# Side-chain replacements in a nanobody against a Faecalicoccus transcriptional regulator

The target was a helix-turn-helix transcriptional regulator from Faecalicoccus.

Target sequence: MIQSHIRVKEILACFYQHRKLNYLFSSSSHSYFEFTYVDAGNLYTVVDDKEYILHSSQCMVYYPNQKHSQFTNAFSGCSCLTILFEMEMNIPESLKNKIILASQQIRLEMKRFIKEIQFDSWMHTEMSLVIFQRILIQALLEQRNSKKESRELVTDDELEPILLYIENHMDKDISVEELCRIFSVSRSSLQSMFRNDLNLTPKQYIADVKMKRAKLLLQEHGYTISEIAYQLGYHSLYYFSRKFKAYFGISPSEYTKSLPQ

Starting nanobody, numbered sequentially along its chain: EVQLVESGGGLVQPGGSLRLSCAASGFTISKYFMSWVRQAPGKGLEWIGRIFDKGPTEYNPSLKSLVTISRDNSKNTLYLQMNSLRAEDTATYYCARVSSKLMPDDDDFDIWGQGTTVTVSS

Computed backbone of the complex, before any changes:
Amino acid sequence: MIQSHIRVKEILACFYQHRKLNYLFSSSSHSYFEFTYVDAGNLYTVVDDKEYILHSSQCMVYYPNQKHSQFTNAFSGCSCLTILFEMEMNIPESLKNKIILASQQIRLEMKRFIKEIQFDSWMHTEMSLVIFQRILIQALLEQRNSKKESRELVTDDELEPILLYIENHMDKDISVEELCRIFSVSRSSLQSMFRNDLNLTPKQYIADVKMKRAKLLLQEHGYTISEIAYQLGYHSLYYFSRKFKAYFGISPSEYTKSLPQ
Amino acid sequence: EVQLVESGGGLVQPGGSLRLSCAASGFTISKYFMSWVRQAPGKGLEWIGRIFDKGPTEYNPSLKSLVTISRDNSKNTLYLQMNSLRAEDTATYYCARVSSKLMPDDDDFDIWGQGTTVTVSS
């Protein structure tokens, strides 16, 4: 009787890191799997000579011996969760060379995983393995149920310029109407692109990237909380702080105190 | 007292090999990510690579063919094997302990060794 074809044997390492502007890790390959999830910002990656851009809430699995590099541009760093792991059995190659869309369910499990790696509690190793196993299985299930075939080369040609525009103009109040005008797309087409590729509405994406950009700016230690709020177009420190806390579960000041140094 | 003590540096001819050691005391090295970093005279710090708590290694891509990181858990000691050494590999070599799995910058080191100097010249 076959119970499962997919089982994570061991998590070899996991870590959550901020990559600064102009970060470059030029080329690597290794005998284990690597899972990379972009929590905030943008991560450029070249995998087997194909370029991808991982935006916030997107992930990728690097297979054993796949040549890959990672970098950030001059405008945005990223915060990434990295999990190095071994499988007991072959993982389906259906995830290979693909951007994985983190559904709300997967993002909730990611938050649980990030919380789990902060503590050295009893059964921590076993709990981390269970959470990661569920993330992989959920990603595979969602991919098989997807109506849209993923392109294996780069992100959607129509969507990527829109995402970059949003990320480069976060200091402004960006409307859906403005995006439709600038990129010559209908409102329904824009909504569909965001839902299909990011599992978010355009409005939710804008809020999401502003909050995650705030987190990155706090990690850089170069800005006050008030300065960060202003840079992201907020008129009230109280409103910014409440939104940040609603989004991340802790206030900006509490988050800053939790950082090393 | 938590300490890292590097040894094994010295003078080596171009094309030669050298193995550096880093003895750890006051903590168990297999419970942490450990790194090697070097600093050439007058230059900034250059990350060489790291070994994860469970054993896998990761290297600076520009140095990957020249170096191997290993450890002996029974001796609580980290090693850096360097081969085909060149004049530009002249530097002070440090081992360092990575402070946390939540690392807001690339590597955040909380414990450093004193360093051991490697000189590559004919």

All structures and outcomes described here were computed from models of the binding interface, not measured.

(1) Phe33Trp/Met103Gln/Pro104Val lowered predicted affinity relative to the starting design. In the binder, Phe33 of CDR1 had rested against target Phe15, and Pro104 of CDR3 against target Pro260. Met103 had covered target Phe15 and Gln17 while pairing its backbone with those of Tyr16 and His18. The mutant could not be placed reliably, leaving the cause unresolved.

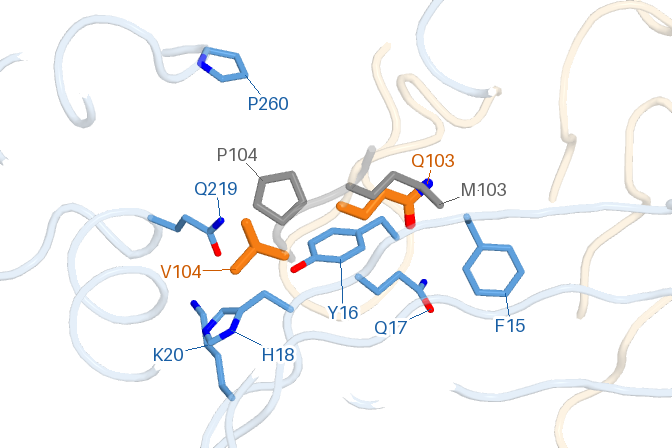
Met103Gln and Pro104Val near target Phe15 to His18 and Pro260, with old side chains gray, new ones orange and target residues blue. These views use one predicted model apiece and draw its polar contacts as dashes; the text follows the consensus of the predictions, so the two can differ.

(2) Phe52Tyr/Leu102Val/Asp106Tyr also came out behind the starting design in the prediction. Binder Phe52 had lain against target Ala13, Phe15 and Leu84, Leu102 had met target Tyr16, Ile117 and Gln118, and Asp106 had formed a salt bridge with target Arg19. No dependable binding geometry emerged. A hydroxyl on a nonpolar patch, a shorter side chain or the missing charge could each have contributed.

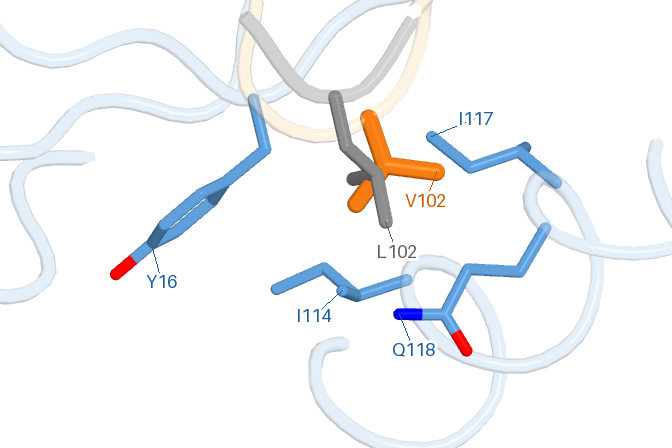
Leu102Val beside target Tyr16, Ile114, Ile117 and Gln118.

(3) Arg50Phe/Phe52Glu was predicted to weaken binding greatly. It removed a like-charge pairing between binder Arg50 and target Arg19, but also put a carboxylate where Phe52 had covered hydrophobic strand residues. The second change plausibly outweighed any relief from the first, although the mutant's position was too uncertain to show this.

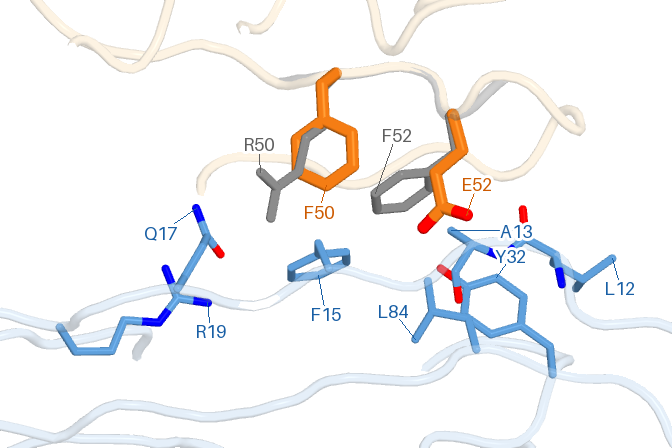
Arg50Phe and Phe52Glu, overlaid on the earlier pose, near target Ala13, Phe15, Arg19 and Leu84.

(4) Pro56Val/Pro104Leu gave a large predicted gain and became the best design so far. Val56 in CDR2 kept the proline's contacts with target Leu12 and Tyr32. Leu104 gave up target Pro260 and only grazed His18, while binder Pro61 gained a contact with target Ser28. These modest shifts hardly explained the gain. Removing the prolines may have let the loops settle more favorably, but neither replacement was tested alone.

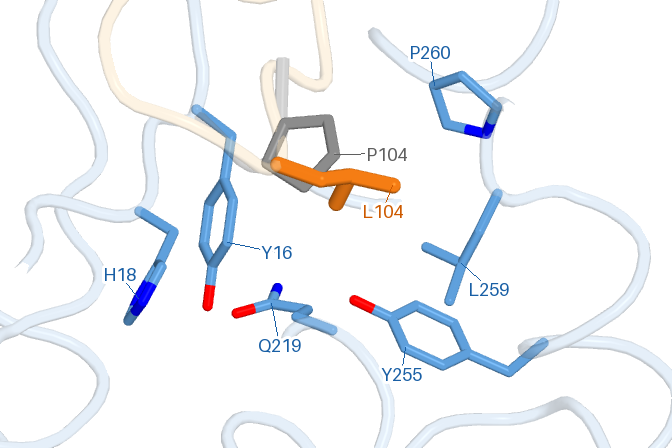
Pro104Leu near target Tyr16, His18 and Pro260.

(5) With Met103Thr/Leu104Val added, predicted affinity rose again, making this the best design so far. Thr103 lost the methionine's backbone hydrogen bond to target Tyr16 and only brushed Tyr16 and His18. Val104 took over that bond and settled against target Phe15 and Gln17, suggesting that CDR3 had shifted register along the target strand. Both new residues are β-branched, which may have suited an extended backbone. The gain came despite lost contacts between binder Phe33 and target Phe15, and between binder Pro61 and target Ser28.

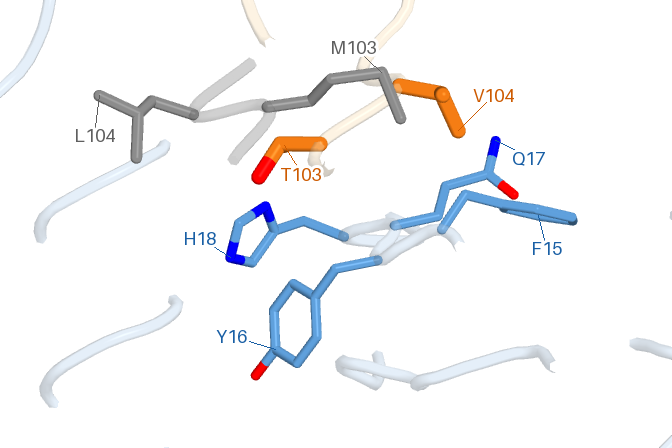
Met103Thr and Leu104Val along target Phe15 to His18, with the old binder overlaid on the new pose.

(6) Phe52Val/Thr103Arg/Val104Thr fell far behind the best design so far in the prediction. Its placement was unreliable, so any explanation was tentative. Valine offered less surface than binder Phe52 had presented to target Ala13 and Phe15, threonine added polarity where Val104 had met target Phe15, and arginine brought bulk and charge to a lightly engaged position.

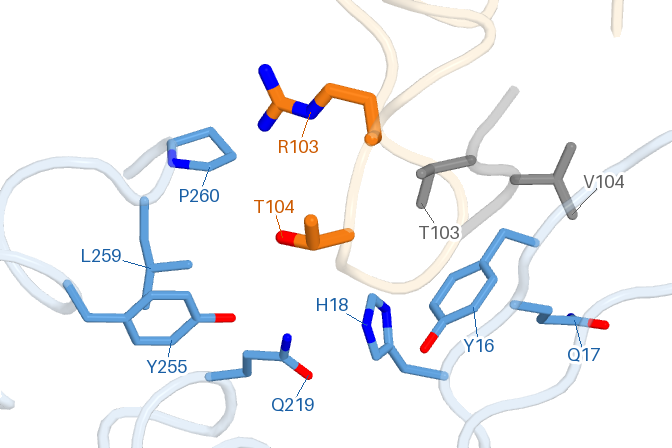
Thr103Arg and Val104Thr, overlaid on the earlier pose, near target Tyr16, Gln17 and His18.

(7) The predicted effect of Val56Arg/Asp108Trp was strongly negative. Binder Val56 had nestled against target Leu12 and Tyr32, whereas Asp108 had scarcely reached target Pro260. The model found no convincing arrangement for the mutant. A long, charged arginine probably suited the nonpolar site poorly, though the tryptophan could also have been responsible.

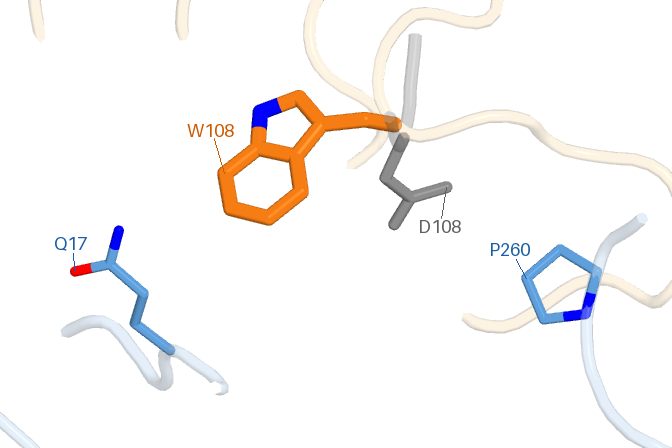
Asp108Trp, overlaid on the earlier pose, near target Gln17 and Pro260.

(8) Phe52Leu/Thr103Arg/Val104Pro produced a large predicted loss, with no well-defined complex. Proline lacks an amide hydrogen and restricts the backbone, so it may have disrupted the pairing of binder residue 104 with target Tyr16. The mutant also lost the aromatic ring that had faced target Ala13 and Phe15 and again carried Arg103, so the blame could not be assigned.

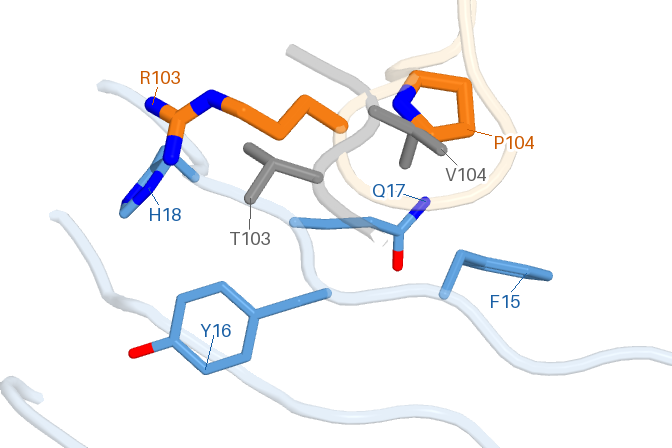
Thr103Arg and Val104Pro beside target Phe15 to His18.

(9) Predicted affinity fell sharply with Thr103Phe/Asp105Tyr. Phe103 reached target Tyr16, Leu259 and Pro260, while Tyr105 met target His18, Gln219 and Pro260 and hydrogen-bonded to the Gln219 backbone. However, the hydrogen bonds from binder Asp105 to the backbone and side chain of target His18 disappeared, and binder Leu102 left target Cys14 and Phe15. The added aromatic contacts apparently did not repay these losses along the strand.

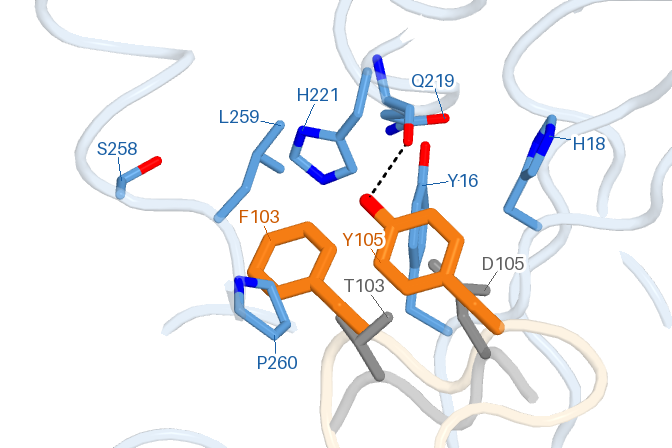
Thr103Phe and Asp105Tyr among target Tyr16, His18, Gln219, Leu259 and Pro260.

(10) Arg50Leu/Leu102Met/Thr103Asn was predicted to weaken binding severely. Leu50 lost the arginine's marginal contact with target Gln17, and Asn103 stayed as peripheral as threonine. Met102 kept target Tyr16 and Gln118 and added Ile117, but surrendered Cys14, Phe15 and the backbone bond to Tyr16. That bond passed to binder Lys101, as in the starting design, suggesting that part of CDR3 had slipped back to its earlier register.

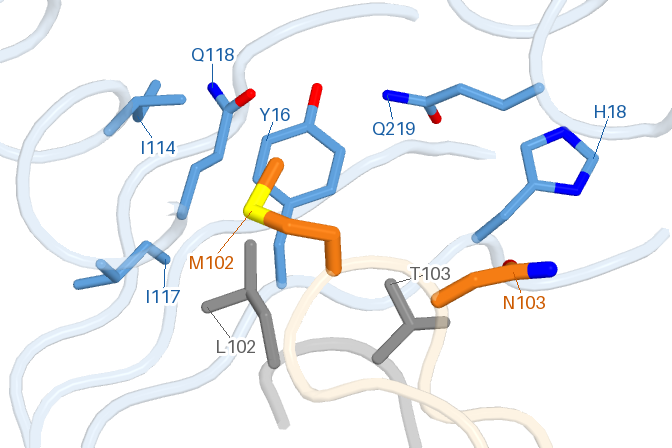
Leu102Met and Thr103Asn near target Tyr16, His18, Ile117 and Gln118, with the old binder overlaid on the new pose.

(11) Phe33Trp/Val104Pro came out far behind in the prediction. Binder Phe33 had only skimmed target Cys14 and Phe15, while Val104 had supplied both packing and backbone pairing. Like the other mutant carrying Val104Pro, this one had no trustworthy placement, consistent with proline disturbing the pairing. An effect of the larger ring at position 33 could not be excluded.

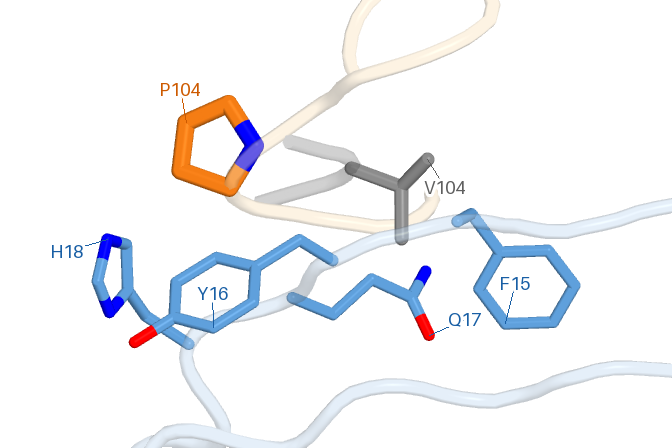
Val104Pro beside target Phe15 to His18.

(12) Val104Tyr/Asp105Ile brought a predicted loss. Tyr104 preserved the valine's contacts and added hydrogen bonds to target Gln17 and the His18 backbone. Ile105 still touched target His18 but lacked the aspartate's hydrogen bonds. Meanwhile, binder Leu102 gained target Ile117 while losing Cys14, Phe15 and its backbone bond to Tyr16. The new bonds seemingly failed to offset what was lost on either side.

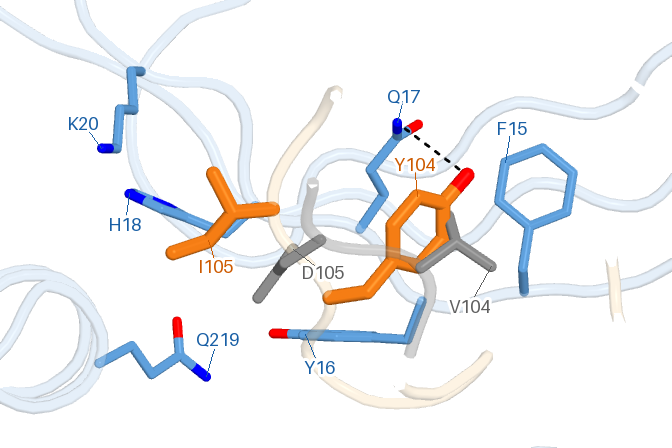
Val104Tyr and Asp105Ile near target Phe15 to His18.

(13) Glu58Asp/Leu102Ile had a negative predicted effect. The shorter Asp58 made only glancing contact with target Phe25, a loop residue against which glutamate had rested. Ile102 traded target Cys14 and Phe15 for Ile117 and ceded its Tyr16 backbone bond to binder Lys101. Binder Val104 also lost its hold on target Phe15, Tyr16 and Gln17. Either disturbed region could have accounted for the result.

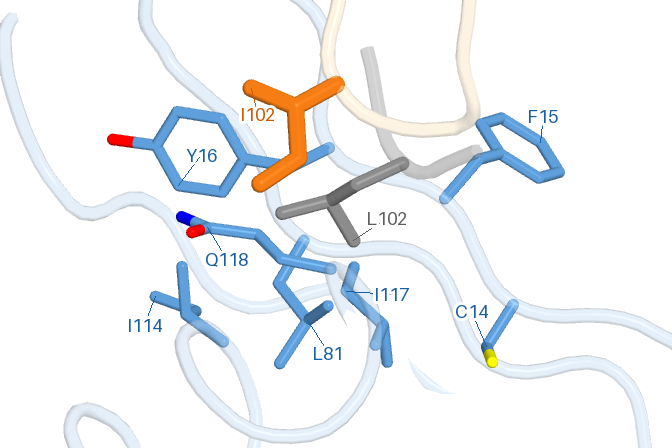
Leu102Ile among target Cys14, Phe15, Tyr16, Ile117 and Gln118.

(14) With Leu102Ile/Asp105Tyr, predicted affinity fell. Ile102 engaged target Tyr16, Ile114, Ile117 and Gln118, but again lacked the leucine's backbone bond and its contacts with Cys14 and Phe15. Tyr105 lay against target His18 and Gln219 without the aspartate's hydrogen bonds, and binder Arg50 came close to the like charge of target Arg19. Extra contact with the target helix appeared to be a poor exchange for bonds to the strand.

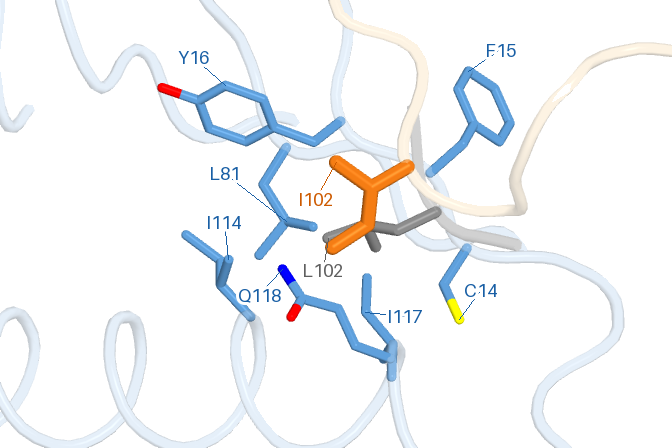
Leu102Ile near target Cys14 to Tyr16, Ile114, Ile117 and Gln118.

(15) Glu58Gln/Tyr59Asp/Val98Tyr came out ahead of mutant 5 in the prediction and was kept. Gln58 preserved the packing against target Phe25, Asp59 touched that ring as lightly as tyrosine had, and binder residue 98 made no consistent target contact before or after. The contacts therefore did not explain the gain or single out a replacement.

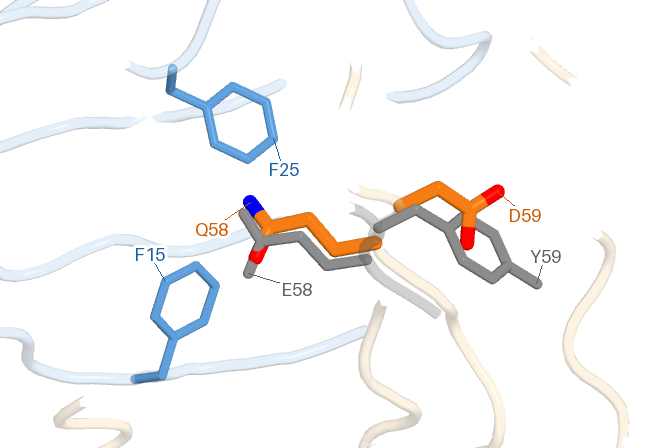
Glu58Gln and Tyr59Asp near target Phe15 and Phe25.

Mutant 15 was the best design overall, with a confidently modelled interface and a large predicted gain over the start. It carried Pro56Val/Glu58Gln/Tyr59Asp/Val98Tyr/Met103Thr/Pro104Val.

Final sequence: EVQLVESGGGLVQPGGSLRLSCAASGFTISKYFMSWVRQAPGKGLEWIGRIFDKGVTQDNPSLKSLVTISRDNSKNTLYLQMNSLRAEDTATYYCARYSSKLTVDDDDFDIWGQGTTVTVSS

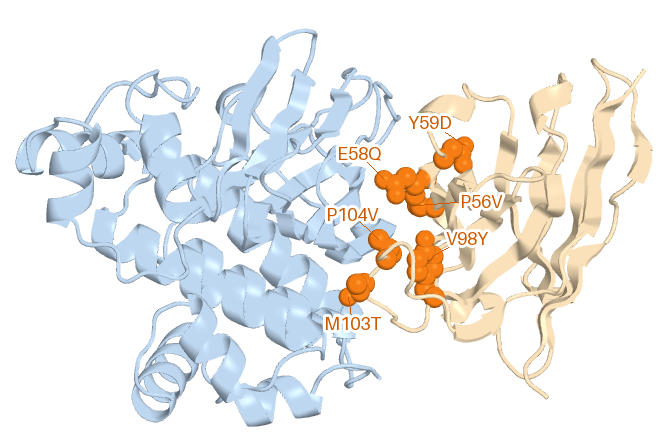
The final complex, with the target pale blue, the binder pale orange and side chains that differ from the start as orange spheres.

The predictions favored a CDR3 laid along the target strand from Cys14 to His18. Binder Leu102 and Val104 supplied aliphatic packing and backbone bonds to target Tyr16, with a small threonine between them, while Asp105 hydrogen-bonded to target His18. In CDR2, they favored aromatic Phe52 over target Ala13 and Phe15, and compact, nonpolar Val56 against target Leu12 and Tyr32. Binder Lys54, never varied, touched target Leu12 and bonded to the Ile11 backbone. Target Phe25 was met by the unchanged framework residues Trp47 and Pro61 and by a side chain of glutamine's length at position 58.

The predictions disfavored mutants that replaced binder Phe52, Leu102 or Asp105, put arginine at 56, tryptophan at 33, or arginine or phenylalanine at 103, or returned proline to 104. Each of these came with other replacements, so the individual preferences remained inferences. The most consistent pattern was that, once Leu102 and Val104 both paired with target Tyr16, mutants that broke this arrangement lost predicted affinity even when they gained contacts elsewhere.